The target is a TIGR02450 family Trp-rich protein from Gammaproteobacteria.

Target sequence: MNSINPKKLLHSKWTAVQPMDKQKHFEVTRVVFDSKGQIRECMITAAYSGATLLIDWRELQSQERWLQGWR

Starting antibody Fv, numbered sequentially along each chain: VH: QVQLQQSGPRLVRPSQTLSLTCAISGDSVSNEFAEWSWIRQSPSRGLEWLGRTNVYGQGDDDYAVSVKSRITVNPDTSRNQFTLQLNSVTPEDTALYYCARGYPGEETPYNPFDYWGQGTLVTVSS VL: QSALTQPASVSGSPGQSITISCTGTSSVQINDSFVSWYQQHPDKAPKVLLYEDSKRASGVSSRFSGSKSGNTASLTISGLQAEDQADYHCSSYFVRKGWVFGGGTKLTVL

Modelled complex:
């Protein structure tokens, strides 16, 4: 599993193991916390196209789906 | 209570390396929640972010495109400071240089530049 | 030029309200990005006023408020005072570009 500190998730860079619409490099560009300090919203942005996606941030923990950094 | 104190030369000749230092008090340069940035200001370009040190955002692509071939930003944990090195300067690099902390805080997801240094006016001329 | 467009200047009288806009381009949009706002008095470093589009930084008066609709963010200053005369800058983050500042707006209080 990828080790993630939720408070450092914003601006982190990720590589999709399976490219999505021919895009593999993403950056977390929005993180919103709820009143209990849990992430309510996480958005990633494709580095090349600028396309945005809402995801469950816990998906980034999967080393089968995501690599840390732009690789 | 965080304070950023800048130091460095005010005059640099063309083709030389501009080196500035930002000393930190009230926080650590190793703070895992902070991003430490350099920002410059000129009449022609306004405020211009140059680059950052980011513990988790490793890579030379944390620099602005306009300077990424010439810039390095490094932390110095032993002195609790961070530095700017800008190589091969020209008169177009004449500007007021600031260091700044980006700190999201534990209760807010984002606060990009909550503390700034005092500014250092750097003139590049022969 | 900057990817974030601000009016070059705005003016208002004491007690009035003014609004300063910050607009992205078609290729560099702020719809899904956070915008922050900074106040800068002459010969001083910028000081953060707002972050996350509308949240006030510690110690910032409630006369400063922010909003964002589509590709345009707005800073509103109500109850203008002489000390509000300053430059105002917006900023946002863009993948592969990093942090970008707007061109700045000079506010004159008449």
């Amino acid at each position: 599993m990828n080790s993630i500190n939720p408070k450092k998730l914003l601006h982190s860079k990720w590589t999709a193991v399976q490219p999505m619409d021919k895009q593999k490099h993403f950056e977390v560009t929005r993180v919103v916390f709820d009143s209990k300090g849990q992430i309510r919203e996480c958005m990633i942005t494709a580095a090349y196209s600028g396309a945005t996606l809402l995801i469950d941030w816990r998906e980034l923990q999967s080393q089968e789906r995501w690599l840390q950094g732009w690789r | 209570q965080v304070q950023l104190q800048q130091s460095g030369p005010r005059l640099v000749r063309p083709s030389q390396t501009l080196s500035l230092t930002c000393a930190i008090s009230g926080d650590s340069v190793s703070n895992e929640f902070a991003e430490w940035s350099w920002i410059r200001q000129s009449p022609s370009r306004g405020l211009e972010w140059l680059g950052r040190t980011n513990v988790y955002g490793q890579g030379d692509d944390d620099y602005a495109v306009s300077v990424k071939s010439r810039i390095t930003v490094n932390p110095d944990t032993s002195r609790n400071q961070f530095t700017l090195q800008l190589n091969s300067v020209t008169p177009e690099d004449t500007a007021l240089y600031y260091c700044a902390r980006g700190y999201p805080g534990e209760e807010t997801p984002y606060n990009p530049f909550d503390y700034w240094g005092q500014g250092t006016l750097v003139t590049v001329s022969s | 030029q900057s990817a974030l467009t601000q009016p070059a200047s705005v003016s208002g009288s004491p007690g009035q309200s003014i609004t300063i806009s910050c607009t992205g381009t078609s290729s560099v949009q702020i719809n899904d990005s956070f915008v922050s706002w900074y106040q800068q008095h002459p010969d001083k470093a910028p000081k953060v006023l707002l972050y996350e589009d509308s949240k006030r930084a510690s110690g910032v008066s409630s006369r400063f408020s922010g909003s964002k609709s589509g590709n345009t963010a707005s800073l509103t200053i109500s109850g203008l005072q002489a000390e509000d005369q300053a430059d105002y800058h917006c900023s946002s983050y863009f993948v592969r570009k990093g942090w970008v500042f707007g061109g700045g707006t000079k506010l004159t209080v008449l």

All structures and binding effects described here are computed predictions, and none has been measured.

## Heavy-chain E32D and Y110L

The first variant shortens the acidic heavy-chain E32 in CDR-H1 and replaces the aromatic heavy-chain Y110 in CDR-H3 with leucine. The starting antibody has no reliable pose, so neither original residue has assignable contacts.

The modelled interface improves, and this variant becomes the parent sequence. D32 hydrogen-bonds to target N5 and lies against target K7 and K8, while L110 rests on target L10. An acid beside lysines and a leucine against a leucine are both plausible matches, but their contributions cannot be separated.

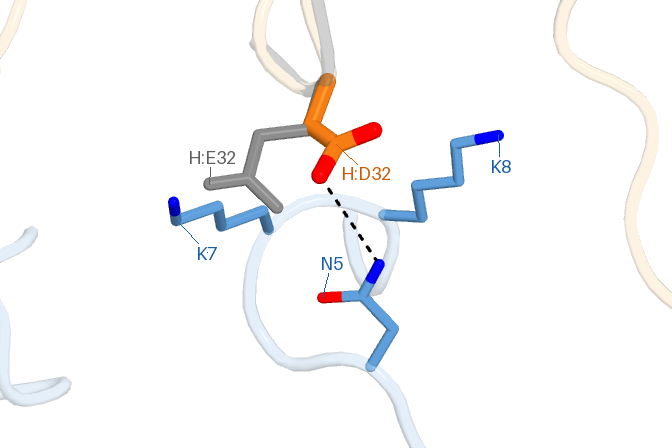
Heavy-chain E32D beside target N5, K7 and K8, with the earlier binder laid onto the new pose, the old side chain gray, the new one orange and target residues blue. These views use one predicted model apiece and draw its polar contacts as dashes; a bond that most other predictions lack is treated as absent in the text.

## Heavy-chain D60L

Heavy-chain D60, in CDR-H2, only grazes target K13 and W70. Leucine puts a hydrocarbon in place of its carboxylate.

The modelled interface deteriorates sharply, and D60 stays. The variant has no dependable pose, a larger effect than such faint contacts explain. The aspartate may support the loop's shape or complement the nearby lysine's charge.

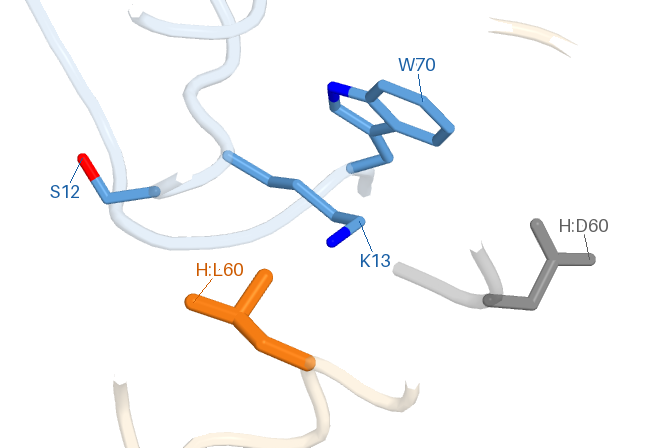
Heavy-chain D60L laid onto the parent pose, near target S12, K13 and W70.

## Heavy-chain F33D

In CDR-H1, heavy-chain F33 lies against target K7 and the target's own F33. The mutation exchanges its ring for a small acid.

A large deterioration of the modelled interface follows, so the phenylalanine is kept. The antibody can no longer be placed reliably. Although aspartate could pair with a lysine, this site probably depends on nonpolar contact with the lysine's stem and the neighbouring ring.

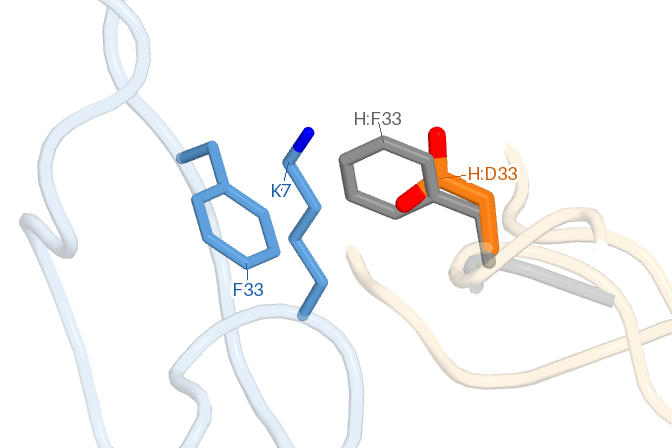
Heavy-chain F33D laid onto the parent pose, with target K7 and F33.

## Heavy-chain P109G

Heavy-chain P109, in CDR-H3, makes marginal contact with target V31 and V32. Glycine removes its ring and frees the backbone.

The modelled interface improves, and P109G joins the parent sequence. G109 itself only brushes target L10 and V31, and the main changes lie elsewhere. Heavy-chain N54 gains a hydrogen bond to target K8, and heavy-chain Y56 trades its bond to the backbone of target K8 for bonds to the backbone at S3 and K13. Heavy-chain R52 loses its packing against target H11, and light-chain E52 its salt bridge to target R30. A smaller, more flexible residue may let the antibody settle differently.

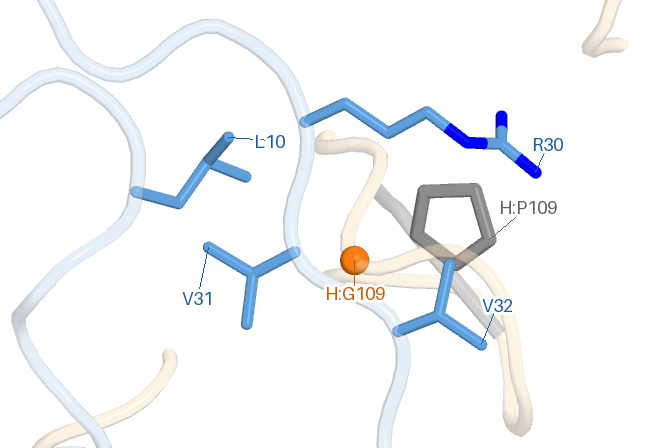
Heavy-chain P109G with target L10, R30, V31 and V32.

## Light-chain Y93F

Light-chain Y93, in CDR-L3, sits against target H11 and E27 and hydrogen-bonds to the latter. Phenylalanine keeps the ring and omits the hydroxyl.

The modelled interface deteriorates greatly, and the tyrosine is retained. No reliable pose remains. Since only the hydroxyl differs, its bond to the target carboxylate is probably an important anchor.

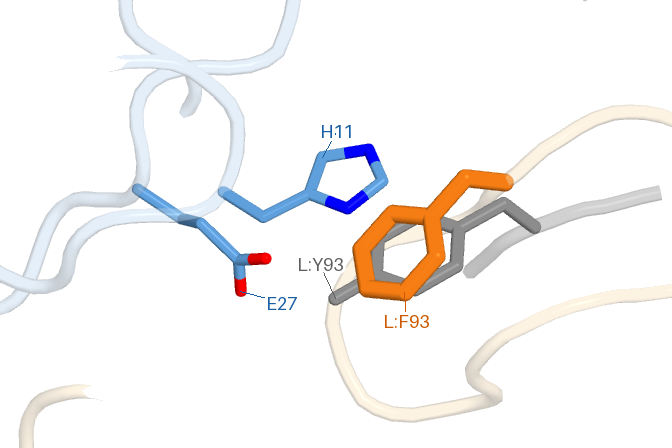
Light-chain Y93F with target H11 and E27.

## Heavy-chain Q58S and light-chain R96A

Heavy-chain Q58, in CDR-H2, shares a backbone-to-backbone hydrogen bond with target W70. Light-chain R96, in CDR-L3, lies across target A47, Y48 and W70. This variant shortens both side chains.

With the pair, the modelled interface deteriorates markedly, and neither mutation is kept. S58 has no persistent target contact, and A96 reaches only W70. Heavy-chain Y56 and D61 lose their hydrogen bond and salt bridge, respectively, to target K13, although heavy-chain R52 regains target H11 and D61 escapes the like charge of target E27. Reduced contact around the two target aromatics is a likely cost, but this variant cannot apportion it.

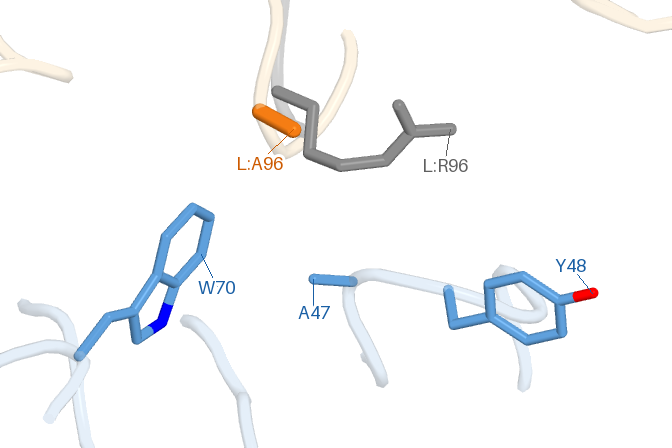
Light-chain R96A with target A47, Y48 and W70.

## Heavy-chain T108S and light-chain Y93P

Heavy-chain T108, which skims target V31 from CDR-H3, becomes serine. Light-chain Y93, the partner of target H11 and E27, becomes proline.

The modelled interface deteriorates severely, leaving the parent sequence unchanged. The variant has no well-defined pose. Proline removes both ring and hydroxyl, which could suffice given Y93F, although a contribution from T108S cannot be excluded.

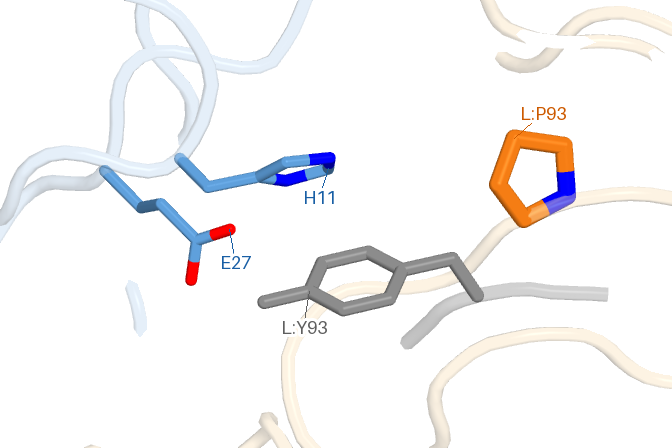
Light-chain Y93P with target H11 and E27.

## Heavy-chain P104I

Heavy-chain P104, in CDR-H3, makes no consistent contact with the target. Isoleucine offers a larger, branched hydrocarbon and a less restricted backbone.

The modelled interface improves greatly, and P104I is carried forward. I104 packs against target L10 and F33, and the pose shifts. Heavy-chain R52, E106 and E107 gain contact with target H11, S35 and D34, respectively. In exchange, heavy-chain D32 lets go of target N5 and K8, and heavy-chain N54 loses its bond to that lysine. Covering the hydrophobic patch probably drives the gain, perhaps helped by release of the proline's constraint.

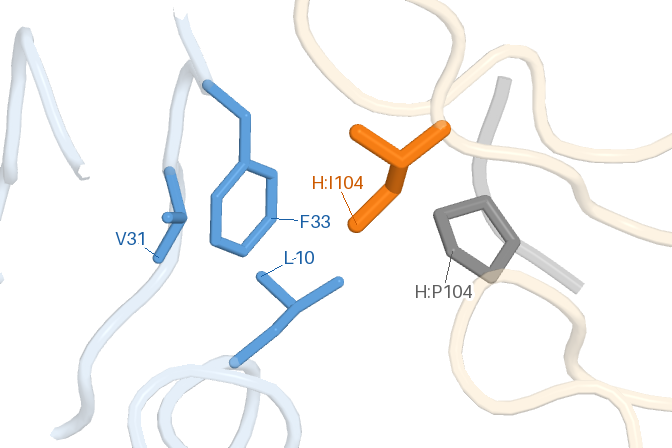
Heavy-chain P104I with target L10, V31 and F33.

## Heavy-chain G109Y

In the new parent sequence, heavy-chain G109 passes lightly over target R30, V31 and V32. Tyrosine introduces a bulky ring beside this strand.

The modelled interface deteriorates substantially, so glycine stays. Y109 packs against target R30, but light-chain E52 loses its packing and salt bridge with that arginine, and light-chain D32 leaves target T52. Heavy-chain Y56 gains contacts with target N5, K8 and L9. The ring appears to make its contact by displacing more useful light-chain ones.

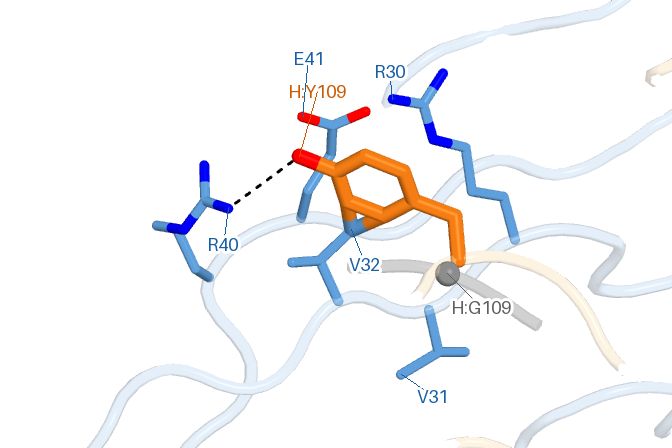
Heavy-chain G109Y with target R30, V31, V32, R40 and E41.

## Heavy-chain R52H

From CDR-H2, heavy-chain R52 both packs against and hydrogen-bonds to target H11. Histidine is shorter and usually uncharged.

The modelled interface is essentially unchanged, and the parent sequence keeps arginine. H52 preserves the packing without the hydrogen bond, while light-chain E52 loses its packing against target R30. Contact with H11 thus seems to need neither the arginine's charge nor its bond.

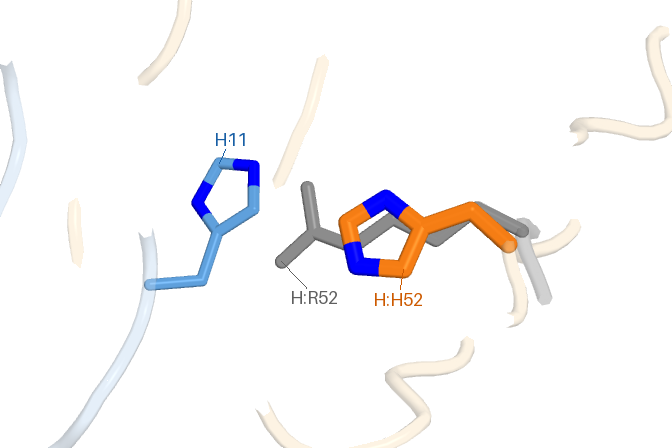
Heavy-chain R52H with target H11.

## Light-chain R96A

Light-chain R96 now hydrogen-bonds to the backbone of target A47, besides covering target A47, Y48 and W70. Here alanine replaces it with no accompanying mutation.

The result is a steep deterioration of the modelled interface, and R96 remains. A96 has only glancing contact with target E27 and W70. The salt bridge from heavy-chain E107 to target R40 disappears, as does light-chain packing against target T52 and R30. A methyl group is probably too small to engage this largely aromatic surface.

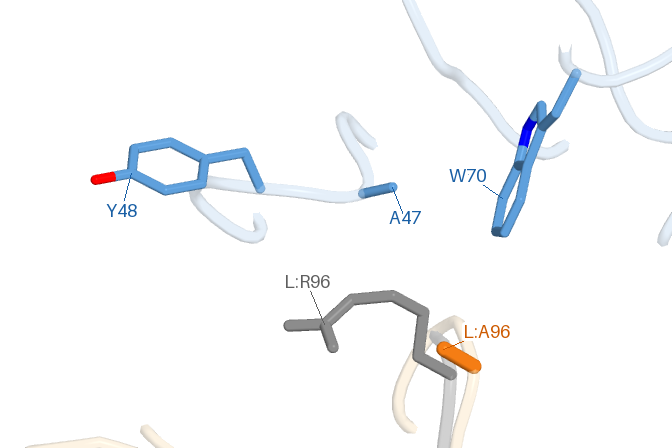
Light-chain R96A beside target A47, Y48 and W70.

## Heavy-chain T108S and light-chain R96A

This variant removes a methyl group from heavy-chain T108, which lightly touches target V31, V32 and F33. It also truncates light-chain R96, the partner of target A47, Y48 and W70.

Again the modelled interface deteriorates sharply, and both mutations are dropped. S108 grazes the two valines, A96 grazes target E27 and W70, and light-chain E52 no longer packs against target R30. R96A alone causes a large loss, so the result says little about serine.

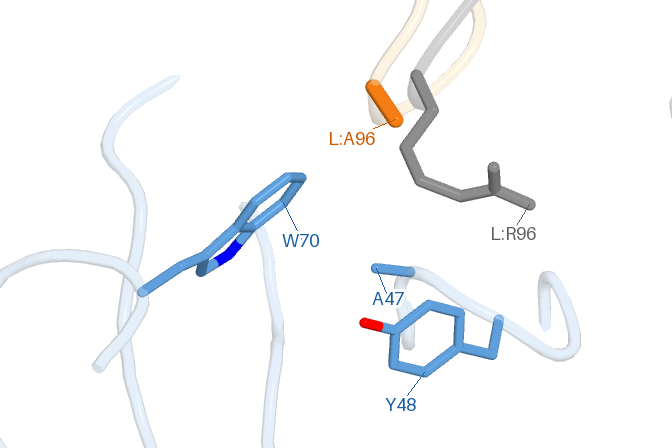
Light-chain R96A in the double variant, with target A47, Y48 and W70.

## Light-chain Y93T

Light-chain Y93 contacts target H11, E27 and T29 in this parent sequence and still hydrogen-bonds to E27. Threonine carries a hydroxyl on a much shorter side chain.

The modelled interface deteriorates heavily, and tyrosine stays. No trustworthy pose emerges. Taken with Y93F, this suggests that the site needs both a hydroxyl and the long aromatic frame that positions it.

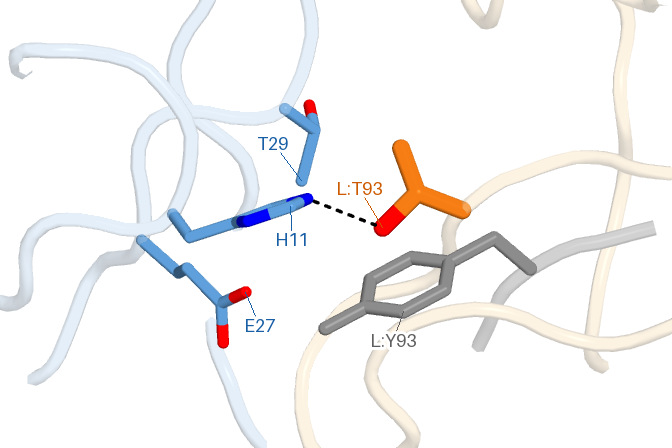
Light-chain Y93T with target H11, E27 and T29.

## Heavy-chain T108F

Heavy-chain T108 sits at the fringe of target V31, V32 and F33. Phenylalanine brings a large nonpolar group toward these hydrophobic residues.

The modelled interface deteriorates strongly, so threonine is retained. F108 still only skims the valines, and light-chain E52 loses its packing against target R30. That same loss is tolerated in R52H, so the contacts do not explain the outcome.

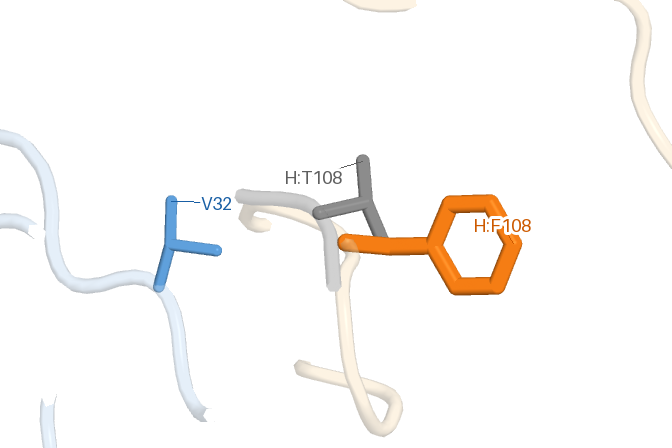
Heavy-chain T108F with target V32.

## Light-chain R96V

Light-chain R96, with its backbone bond to target A47 and packing across target A47, Y48 and W70, becomes a compact, branched valine.

The modelled interface holds about level, and the parent sequence is left as it is. V96 packs against target Y48 alone, and light-chain E52 again loses its packing against target R30. Because valine keeps the Y48 contact that alanine loses, nonpolar packing there probably matters more than the arginine's charge or hydrogen bond.

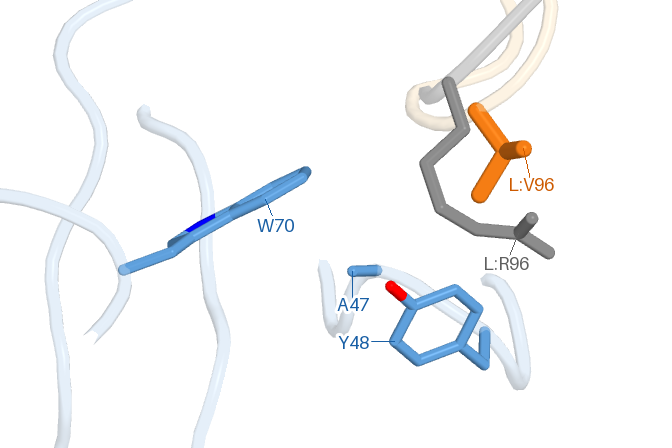
Light-chain R96V with target A47, Y48 and W70.

## Heavy-chain G109D

Heavy-chain G109 lies just within reach of target R30, V31 and V32. Aspartate places a negative charge near that arginine.

The modelled interface deteriorates drastically, and the mutation is not adopted. The variant lacks a reliable pose. With proline, tyrosine and aspartate all faring worse than glycine, the position probably needs minimal bulk or a backbone shape that glycine adopts most easily.

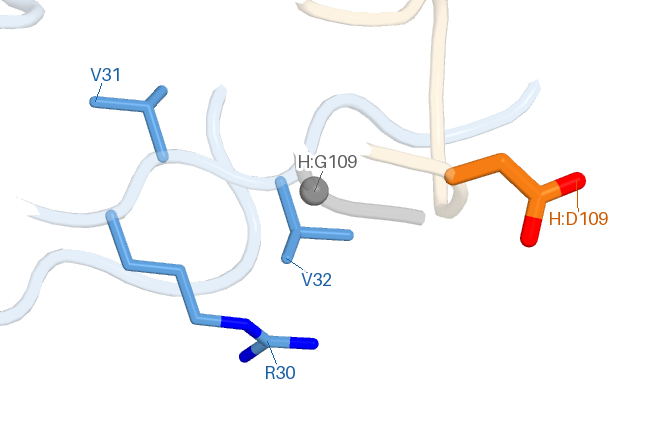
Heavy-chain G109D laid onto the parent pose, with target R30, V31 and V32.

## What the predictions favor

The best design carries heavy-chain E32D, P104I, P109G and Y110L with an unchanged light chain. Its modelled interface is confidently placed and greatly improved over the start.

Final sequence: VH: QVQLQQSGPRLVRPSQTLSLTCAISGDSVSNDFAEWSWIRQSPSRGLEWLGRTNVYGQGDDDYAVSVKSRITVNPDTSRNQFTLQLNSVTPEDTALYYCARGYIGEETGLNPFDYWGQGTLVTVSS VL: QSALTQPASVSGSPGQSITISCTGTSSVQINDSFVSWYQQHPDKAPKVLLYEDSKRASGVSSRFSGSKSGNTASLTISGLQAEDQADYHCSSYFVRKGWVFGGGTKLTVL

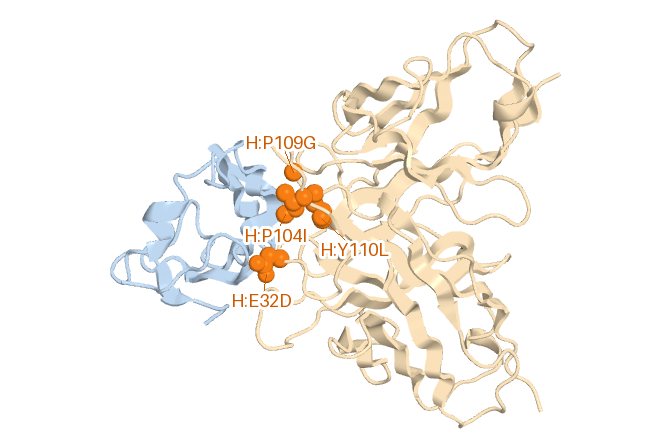
The final complex, with the target pale blue, the binder pale orange and side chains that differ from the start shown as orange spheres.

The predictions favor nonpolar cover for target L10 and F33 and the stem of K7, supplied by isoleucine at heavy-chain 104 and phenylalanine at heavy-chain 33. In the light chain, they favor tyrosine at 93 to bond with target E27, and a residue at 96 that can pack against target Y48, as arginine and valine do. Light-chain V95 adds contact with target E27, T45, A47 and W70.

Polar contacts complete the modelled site. Heavy-chain D32, heavy-chain E107 and light-chain E52 form salt bridges with target K7, R40 and R30, respectively, though their individual worth is untested. Target H11 hydrogen-bonds to heavy-chain E35 and accepts either arginine or histidine at heavy-chain 52.

The predictions also favor keeping heavy-chain D60, T108 and G109, although all three make little direct contact. They disfavor leucine at heavy-chain 60, a large ring at 108, bulk or negative charge at 109 and an acid at 33, along with alanine at light-chain 96 and loss of either the hydroxyl or the ring of light-chain Y93.